Student: Which surface does this nanobody cover on its target, a Fido domain-containing protein from Coriobacteriia?

Target: MMAATRQSARPFPPLMLDDASSLEAMAGAVMRLHNTLLTIGRCYTTDAAGDRAMLELGRIESVLAGAFCTIYGQSPAYRFTDIFDQVVYVAKHMVKDHIFEDGNKRTSLVFALSVLRFASTPVVLSDSPEPKDNQYYAWIQDLVARRRTLDDLANELRCHCIVSSDDASHV

Starting nanobody: QVQLVESGGGLVQPRGSLRLSCAASGFPLFFLDVSWYRQAPGKEREMVSTIIWLNGSTNYSDSVKGRFTISRDNAKNTVYLHMNSLKPEDTAVYYCNARGLRDNPWGQGTQVTVSS

Folding the sequences together gives this model.
Amino acid sequence: MMAATRQSARPFPPLMLDDASSLEAMAGAVMRLHNTLLTIGRCYTTDAAGDRAMLELGRIESVLAGAFCTIYGQSPAYRFTDIFDQVVYVAKHMVKDHIFEDGNKRTSLVFALSVLRFASTPVVLSDSPEPKDNQYYAWIQDLVARRRTLDDLANELRCHCIVSSDDASHV
Amino acid sequence: QVQLVESGGGLVQPRGSLRLSCAASGFPLFFLDVSWYRQAPGKEREMVSTIIWLNGSTNYSDSVKGRFTISRDNAKNTVYLHMNSLKPEDTAVYYCNARGLRDNPWGQGTQVTVSS
């Protein structure tokens, strides 16, 4: 079908980064996101941007390369059904490759959602102050605890995707 | 490599308005922190406004708060500076800068002149 002909012909195709400078820039975006979330969360371990960045950037670049680069001749379009499968992969590996519990989960989730927003496939889930009613919280907790399959988690994102022609969402 | 091009400067009357543009090529500005700076003759370059990539959090220098608004258009890969209630003190060359890259590029600048 469309997946057998061209990568760009499928709905919601995976993203691809073509060069090392784009990969490095994306890893920097993850680091800045994490620092921002630590500040909003009133974390006292917040440092200037780039502190300890060398080691963290290397780990992040490895995860991002697995998601967005061609690996042994296989593009993201070959390895992922769509961008939703791709961001589940990113969130899974970002959580598992970092020791930070809550900061790491929140960073992984928000980055995955940001990739979807960038690709014009934003996902809107229920964002309740009560954790049991908060679908974002449940999604990342189920990922970490393996309570749902990766396919189920990707399907939840697909089911709540809001396709828009611009950033002015009227959900 | 990322390149930035500013535009939209010009001559404007006091209390007038302008919109500056910083268009980028080579990488999405969505994932970068973007700042506007300005430099008046004989003065050091100063920060005017910043937009943080995450949620579009914005910062403004005290001299422009309430008059200037920074915004982002992801489809055009462009960051704007909406300038209202312009004063002669706002006369400067305005530069955009993207941070989060190895080189953190600058644009070439666009002149804003506020005079009667």

Tutor: A largely helical patch, mixing hydrophobic side chains with charged Glu24 and Arg32. Numbering is sequential along each chain, rather than by an antibody scheme. Every structure and outcome here is computed, not measured.

Student: In CDR1, the binder's Phe31 packs against target Met26, Ala29 and Phe118, and its backbone hydrogen-bonds to target Arg32. Gain, loss or no change from F31I?

Tutor: A large predicted loss, with no reliable pose. Branched isoleucine probably cannot fill the ring's space.

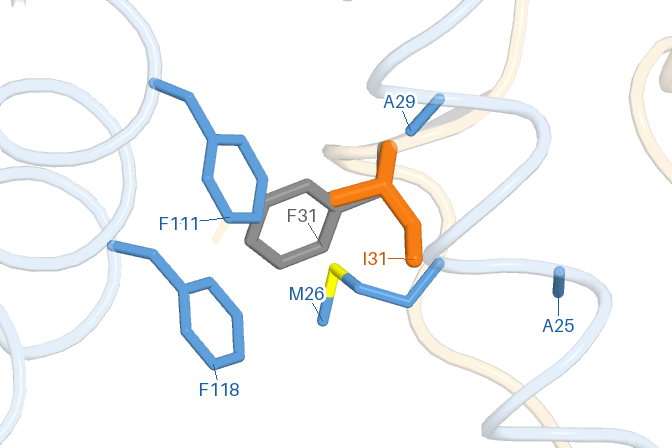
F31I overlaid on the earlier pose, with the old side chain gray, the new one orange, and target residues, including Met26, Ala29 and Phe118, blue. The close-ups each come from a single predicted structure, whose polar contacts are dashed; the discussion ignores those that don't recur across predictions.

Student: Say what F31V does to those same interactions.

Tutor: It loosens the modelled interaction greatly, leaving no trustworthy pose. Valine is smaller still, so hydrophobicity alone seems insufficient here.

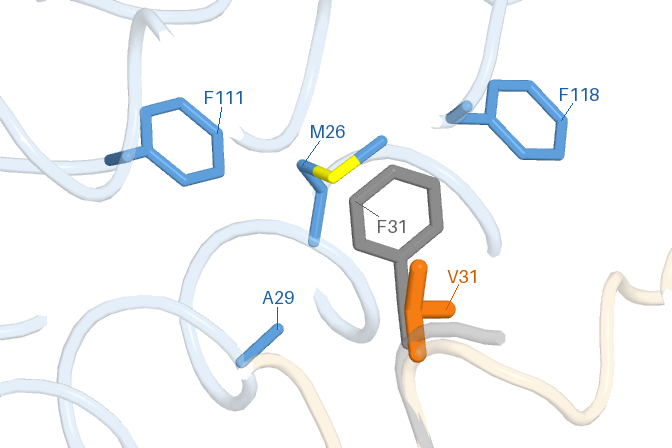
F31V overlaid on the earlier pose, near target Met26, Ala29 and Phe118.

Student: The binder's Phe30 lies against target Arg117 and Phe118. Quick sanity check on F30T: gain, loss or wash?

Tutor: A heavy predicted loss, without a convincing pose. Small, polar threonine likely forfeits the ring-to-ring packing.

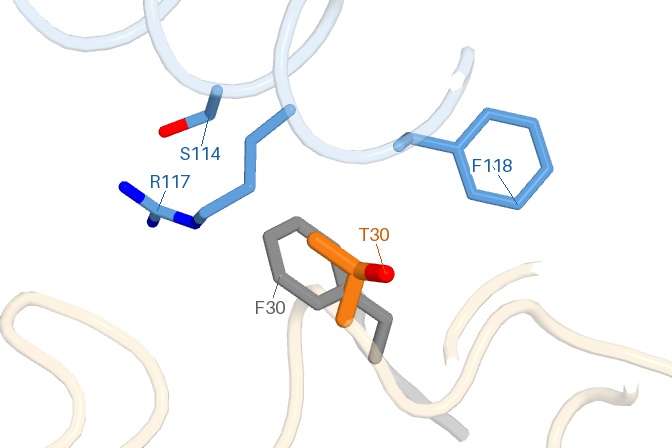
F30T beside target Ser114, Arg117 and Phe118.

Student: The binder's Pro28 touches target Phe118. Its CDR2 Leu54 meets target Leu33 and Thr36, with a backbone hydrogen bond to Arg117. What would you anticipate from P28M+L54I?

Tutor: A large predicted improvement, making this variant the incumbent. Met28 packs against target Leu17, Ser22 and Phe118, and its backbone hydrogen-bonds to Ser22. Ile54 contacts target Leu33 and Val110, retaining the Arg117 bond.

The pose shifts too: binder Phe31 trades target Phe118 for Ala25 and Phe111, and binder Phe27 trades target Ser22 and Ala25 for Ser21. Methionine's reach and isoleucine's shape may both suit these hydrophobic surfaces, but neither edit can be credited alone.

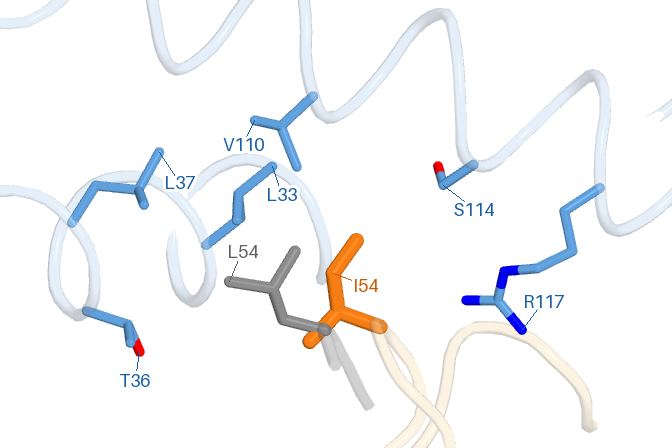
L54I amid target Leu33, Thr36, Val110 and Arg117.

Student: So binder Phe27 now rests on target Ser21. Is the F27I variant a stronger binder?

Tutor: Yes, it is predicted to be stronger and becomes the incumbent. Ile27 keeps target Ser21 and adds Ala25. A compact side chain may sit more easily against these small residues.

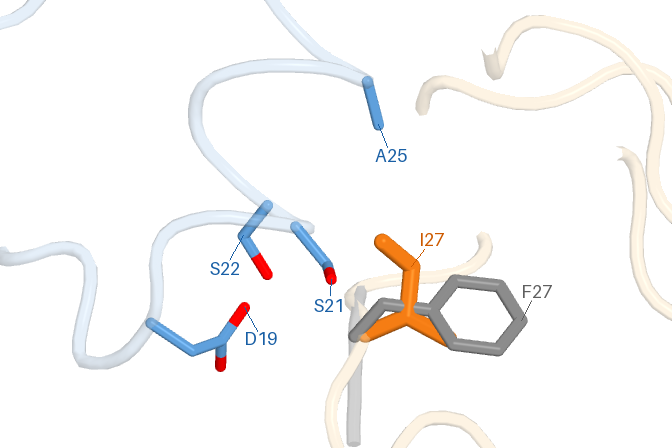
F27I near target Ser21, Ser22 and Ala25.

Student: The binder's Leu32 also contacts target Ala25. Would L32P hurt how it sticks?

Tutor: Yes, it's predicted to hurt badly, and no dependable pose emerges. Proline restricts the backbone and removes an amide hydrogen, which could distort CDR1.

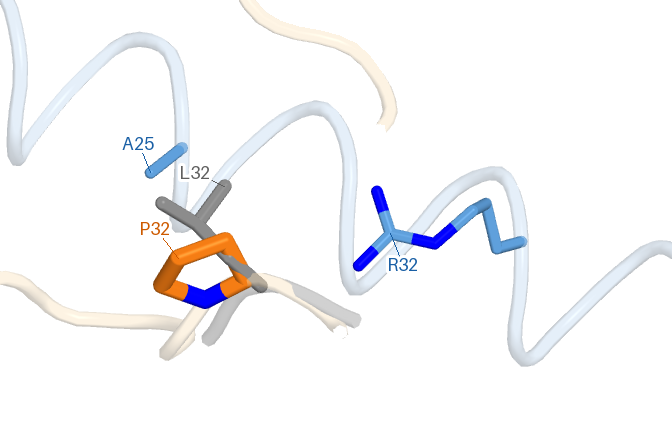
L32P overlaid on the earlier pose, near target Ala25 and Arg32.

Student: Binder Asp33 forms a salt bridge with target Arg32. Gain, loss or no change from D33W?

Tutor: A large predicted loss, with the binder's placement uncertain. Tryptophan removes the arginine's charged partner and adds bulk, and either could matter.

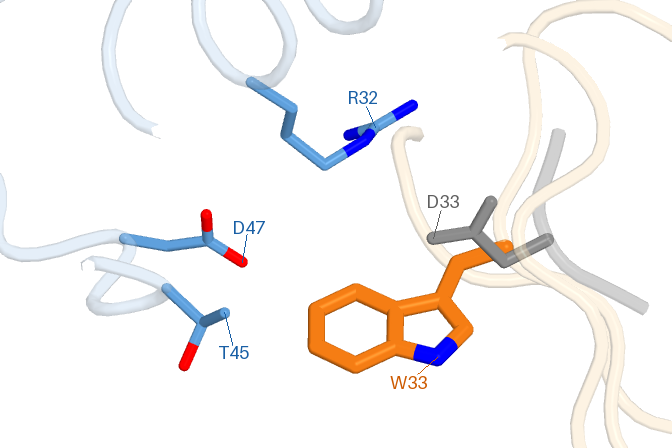
D33W with target Arg32, Thr45 and Asp47.

Student: Binder Trp53 packs against target Ala29, Phe111 and Ser114, and Leu101, in CDR3, against target Glu24 and Ala25. Say what W53K+L101I does to the interaction.

Tutor: It loosens it sharply in the prediction, with no credible pose. Lysine would put a charge on a mostly nonpolar patch near target Arg32, a plausible cause, but the isoleucine may contribute.

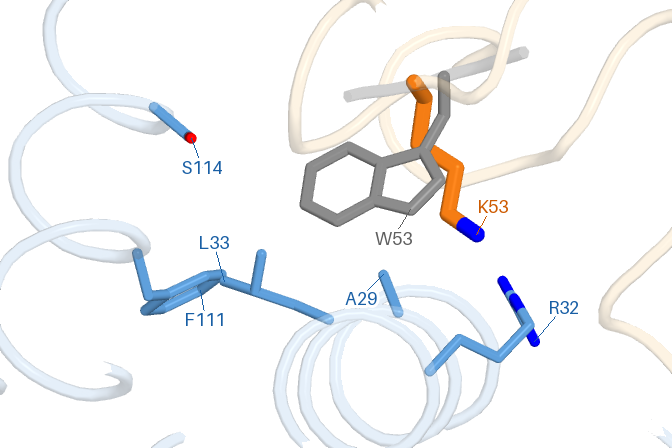
W53K among target Ala29, Arg32, Phe111 and Ser114.

Student: D33Y+L101K replaces both the salt-bridging aspartate and that leucine on target Glu24 and Ala25. Gain, loss or wash?

Tutor: A steep predicted loss, and the pose is unresolved. Tyrosine cannot supply a salt bridge, and any attraction between lysine and target Glu24 apparently fails to compensate. The edits' separate effects are unknown.

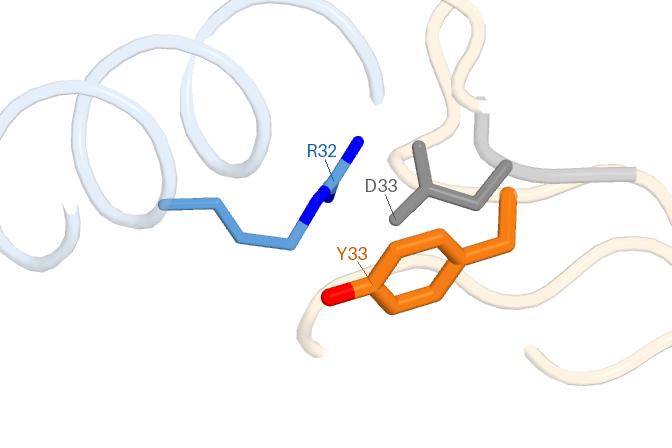
D33Y overlaid on the earlier pose, beside target Arg32.

Student: Binder Gly26 only grazes target Asp19 and Ser21. What outcome would you anticipate from G26H?

Tutor: A predicted improvement, and it is carried forward as the incumbent. His26 just brushes target Asp19, Ser21 and Ser22. Meanwhile, binder Met28 gains target Leu15, and binder Ile27 loses target Ala25. The loop may settle differently, since histidine's own contacts explain little.

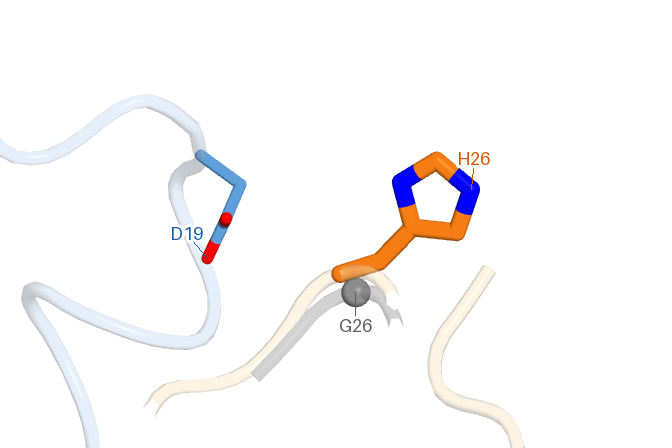
G26H beside target Asp19.

Student: Back to binder Asp33 and its bridge to target Arg32. Is the D33E variant a stronger binder?

Tutor: No, it is predicted to be much weaker. Glu33 holds no lasting contact with the target. Binder Trp53 gains target Leu33, but binder Phe31 loses target Phe111. With the charge preserved, this suggests the bridge also needs aspartate's shorter length.

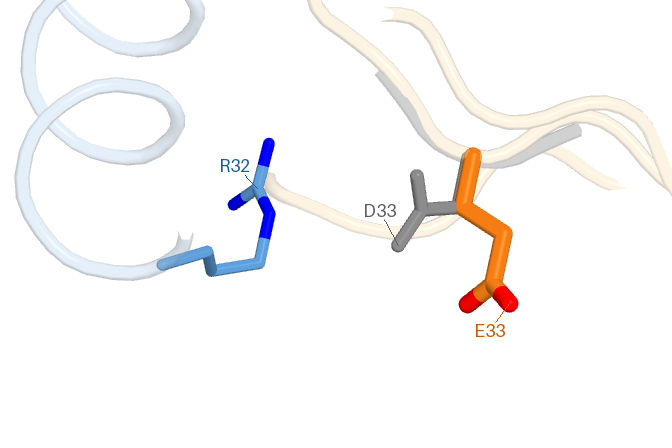
D33E beside target Arg32.

Student: Binder Ile54 sits against target Leu33 and Val110, and binder Leu101 still meets target Glu24 and Ala25. Would I54T+L101P hurt?

Tutor: Yes, it's predicted to hurt severely, leaving no reliable pose. Threonine brings a hydroxyl to a greasy surface, while proline may bend CDR3. Either or both could be responsible.

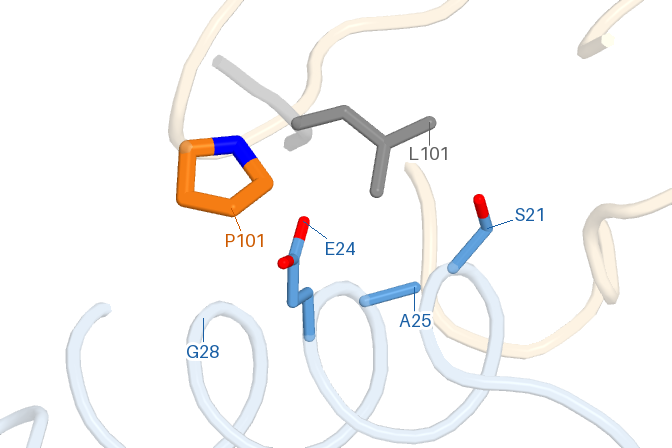
L101P near target Ser21, Glu24, Ala25 and Gly28.

Student: The incumbent's Phe30 packs against target Phe118. Gain, loss or no change from F30L?

Tutor: A large predicted loss, with no convincing placement. Leucine stays hydrophobic yet fares poorly, as threonine does, so the flat aromatic ring probably matters.

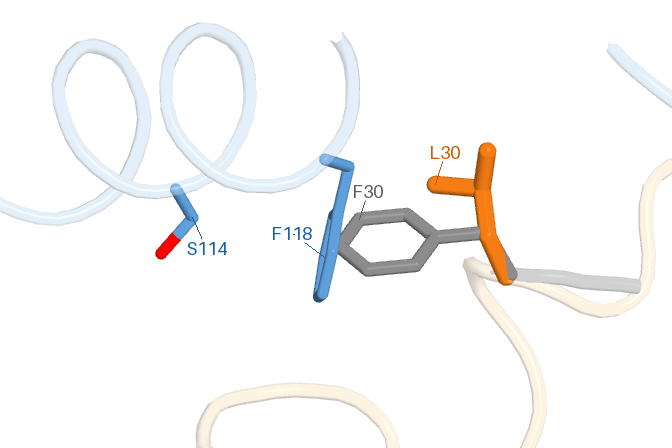
F30L beside target Ser114 and Phe118.

Student: Binder Ile27 touches target Ser21. Say what the reversal I27F does to the interaction.

Tutor: It loosens the modelled interaction considerably. Phe27 still touches target Ser21, but binder Met28 loses target Leu15. Both comparisons favor isoleucine, perhaps because the ring hinders how the neighboring loop residues settle.

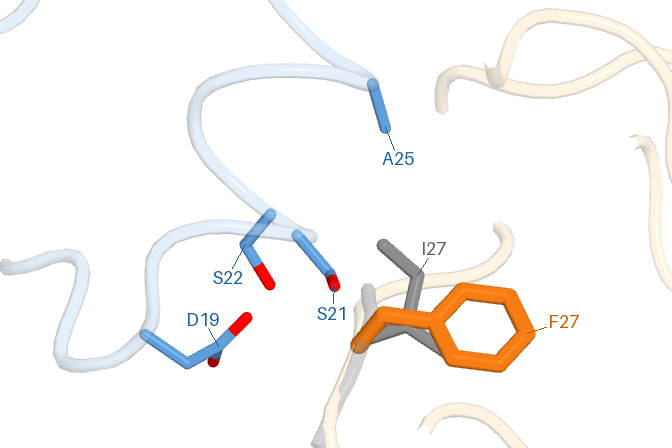
I27F near target Asp19, Ser21, Ser22 and Ala25.

Student: Binder Gly100, in CDR3, skims target Glu24, Ala25, Gly28 and Arg32. Quick check on G100K: gain, loss or wash?

Tutor: A large predicted loss. Lys100 lies against target Arg32, bringing like charges together. Binder Ile27 regains target Ala25, but the binder's Met28, Phe31 and Leu101 lose target Leu15, Ala25 and Glu24, respectively. Repulsion and crowding are both plausible.

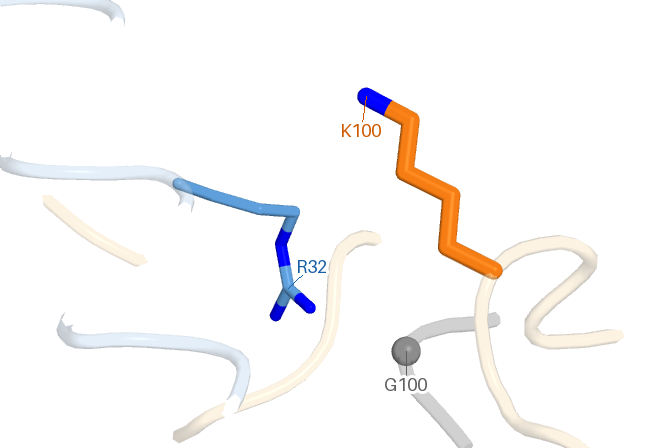
G100K beside target Arg32.

Student: Which design comes out best overall?

Tutor: The incumbent carrying G26H+F27I+P28M+L54I. It has a confidently modelled interface and is predicted to bind far better than the start.

Final nanobody: QVQLVESGGGLVQPRGSLRLSCAASHIMLFFLDVSWYRQAPGKEREMVSTIIWINGSTNYSDSVKGRFTISRDNAKNTVYLHMNSLKPEDTAVYYCNARGLRDNPWGQGTQVTVSS

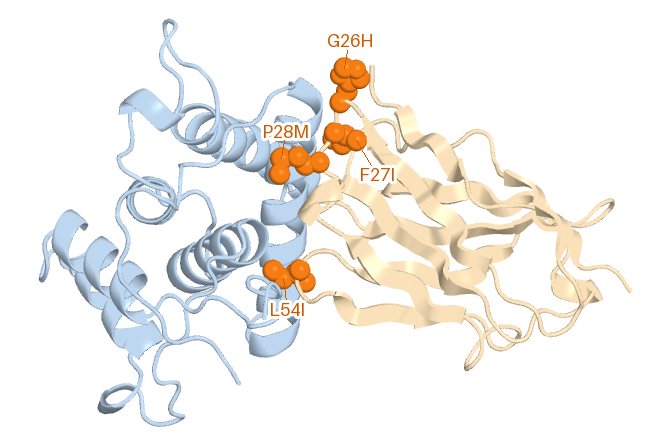
The final complex, with the target pale blue, the binder pale orange, and side chains that differ from the start as orange spheres.

Student: What does this target want from a binder?

Tutor: The predictions favor an aromatic CDR1 core, with Phe30 on target Phe118 and Phe31 against target Ala25, Met26, Ala29 and Phe111. Beside it, they favor Leu32 on target Ala25 and short, acidic Asp33 paired with target Arg32. Along the edge, they prefer His26, compact Ile27, and Met28 reaching target Leu15, Leu17 and Phe118.

The best model also has hydrophobic Trp53, Ile54 and Leu101 covering the target's helices, though these binder positions, like 28, change only in paired edits, so their individual roles are less certain.

The predictions argue against smaller replacements for the binder's Phe30 or Phe31, a phenylalanine at 27, proline at 32, longer or bulkier residues at 33, and lysine at 100, next to the target's arginine.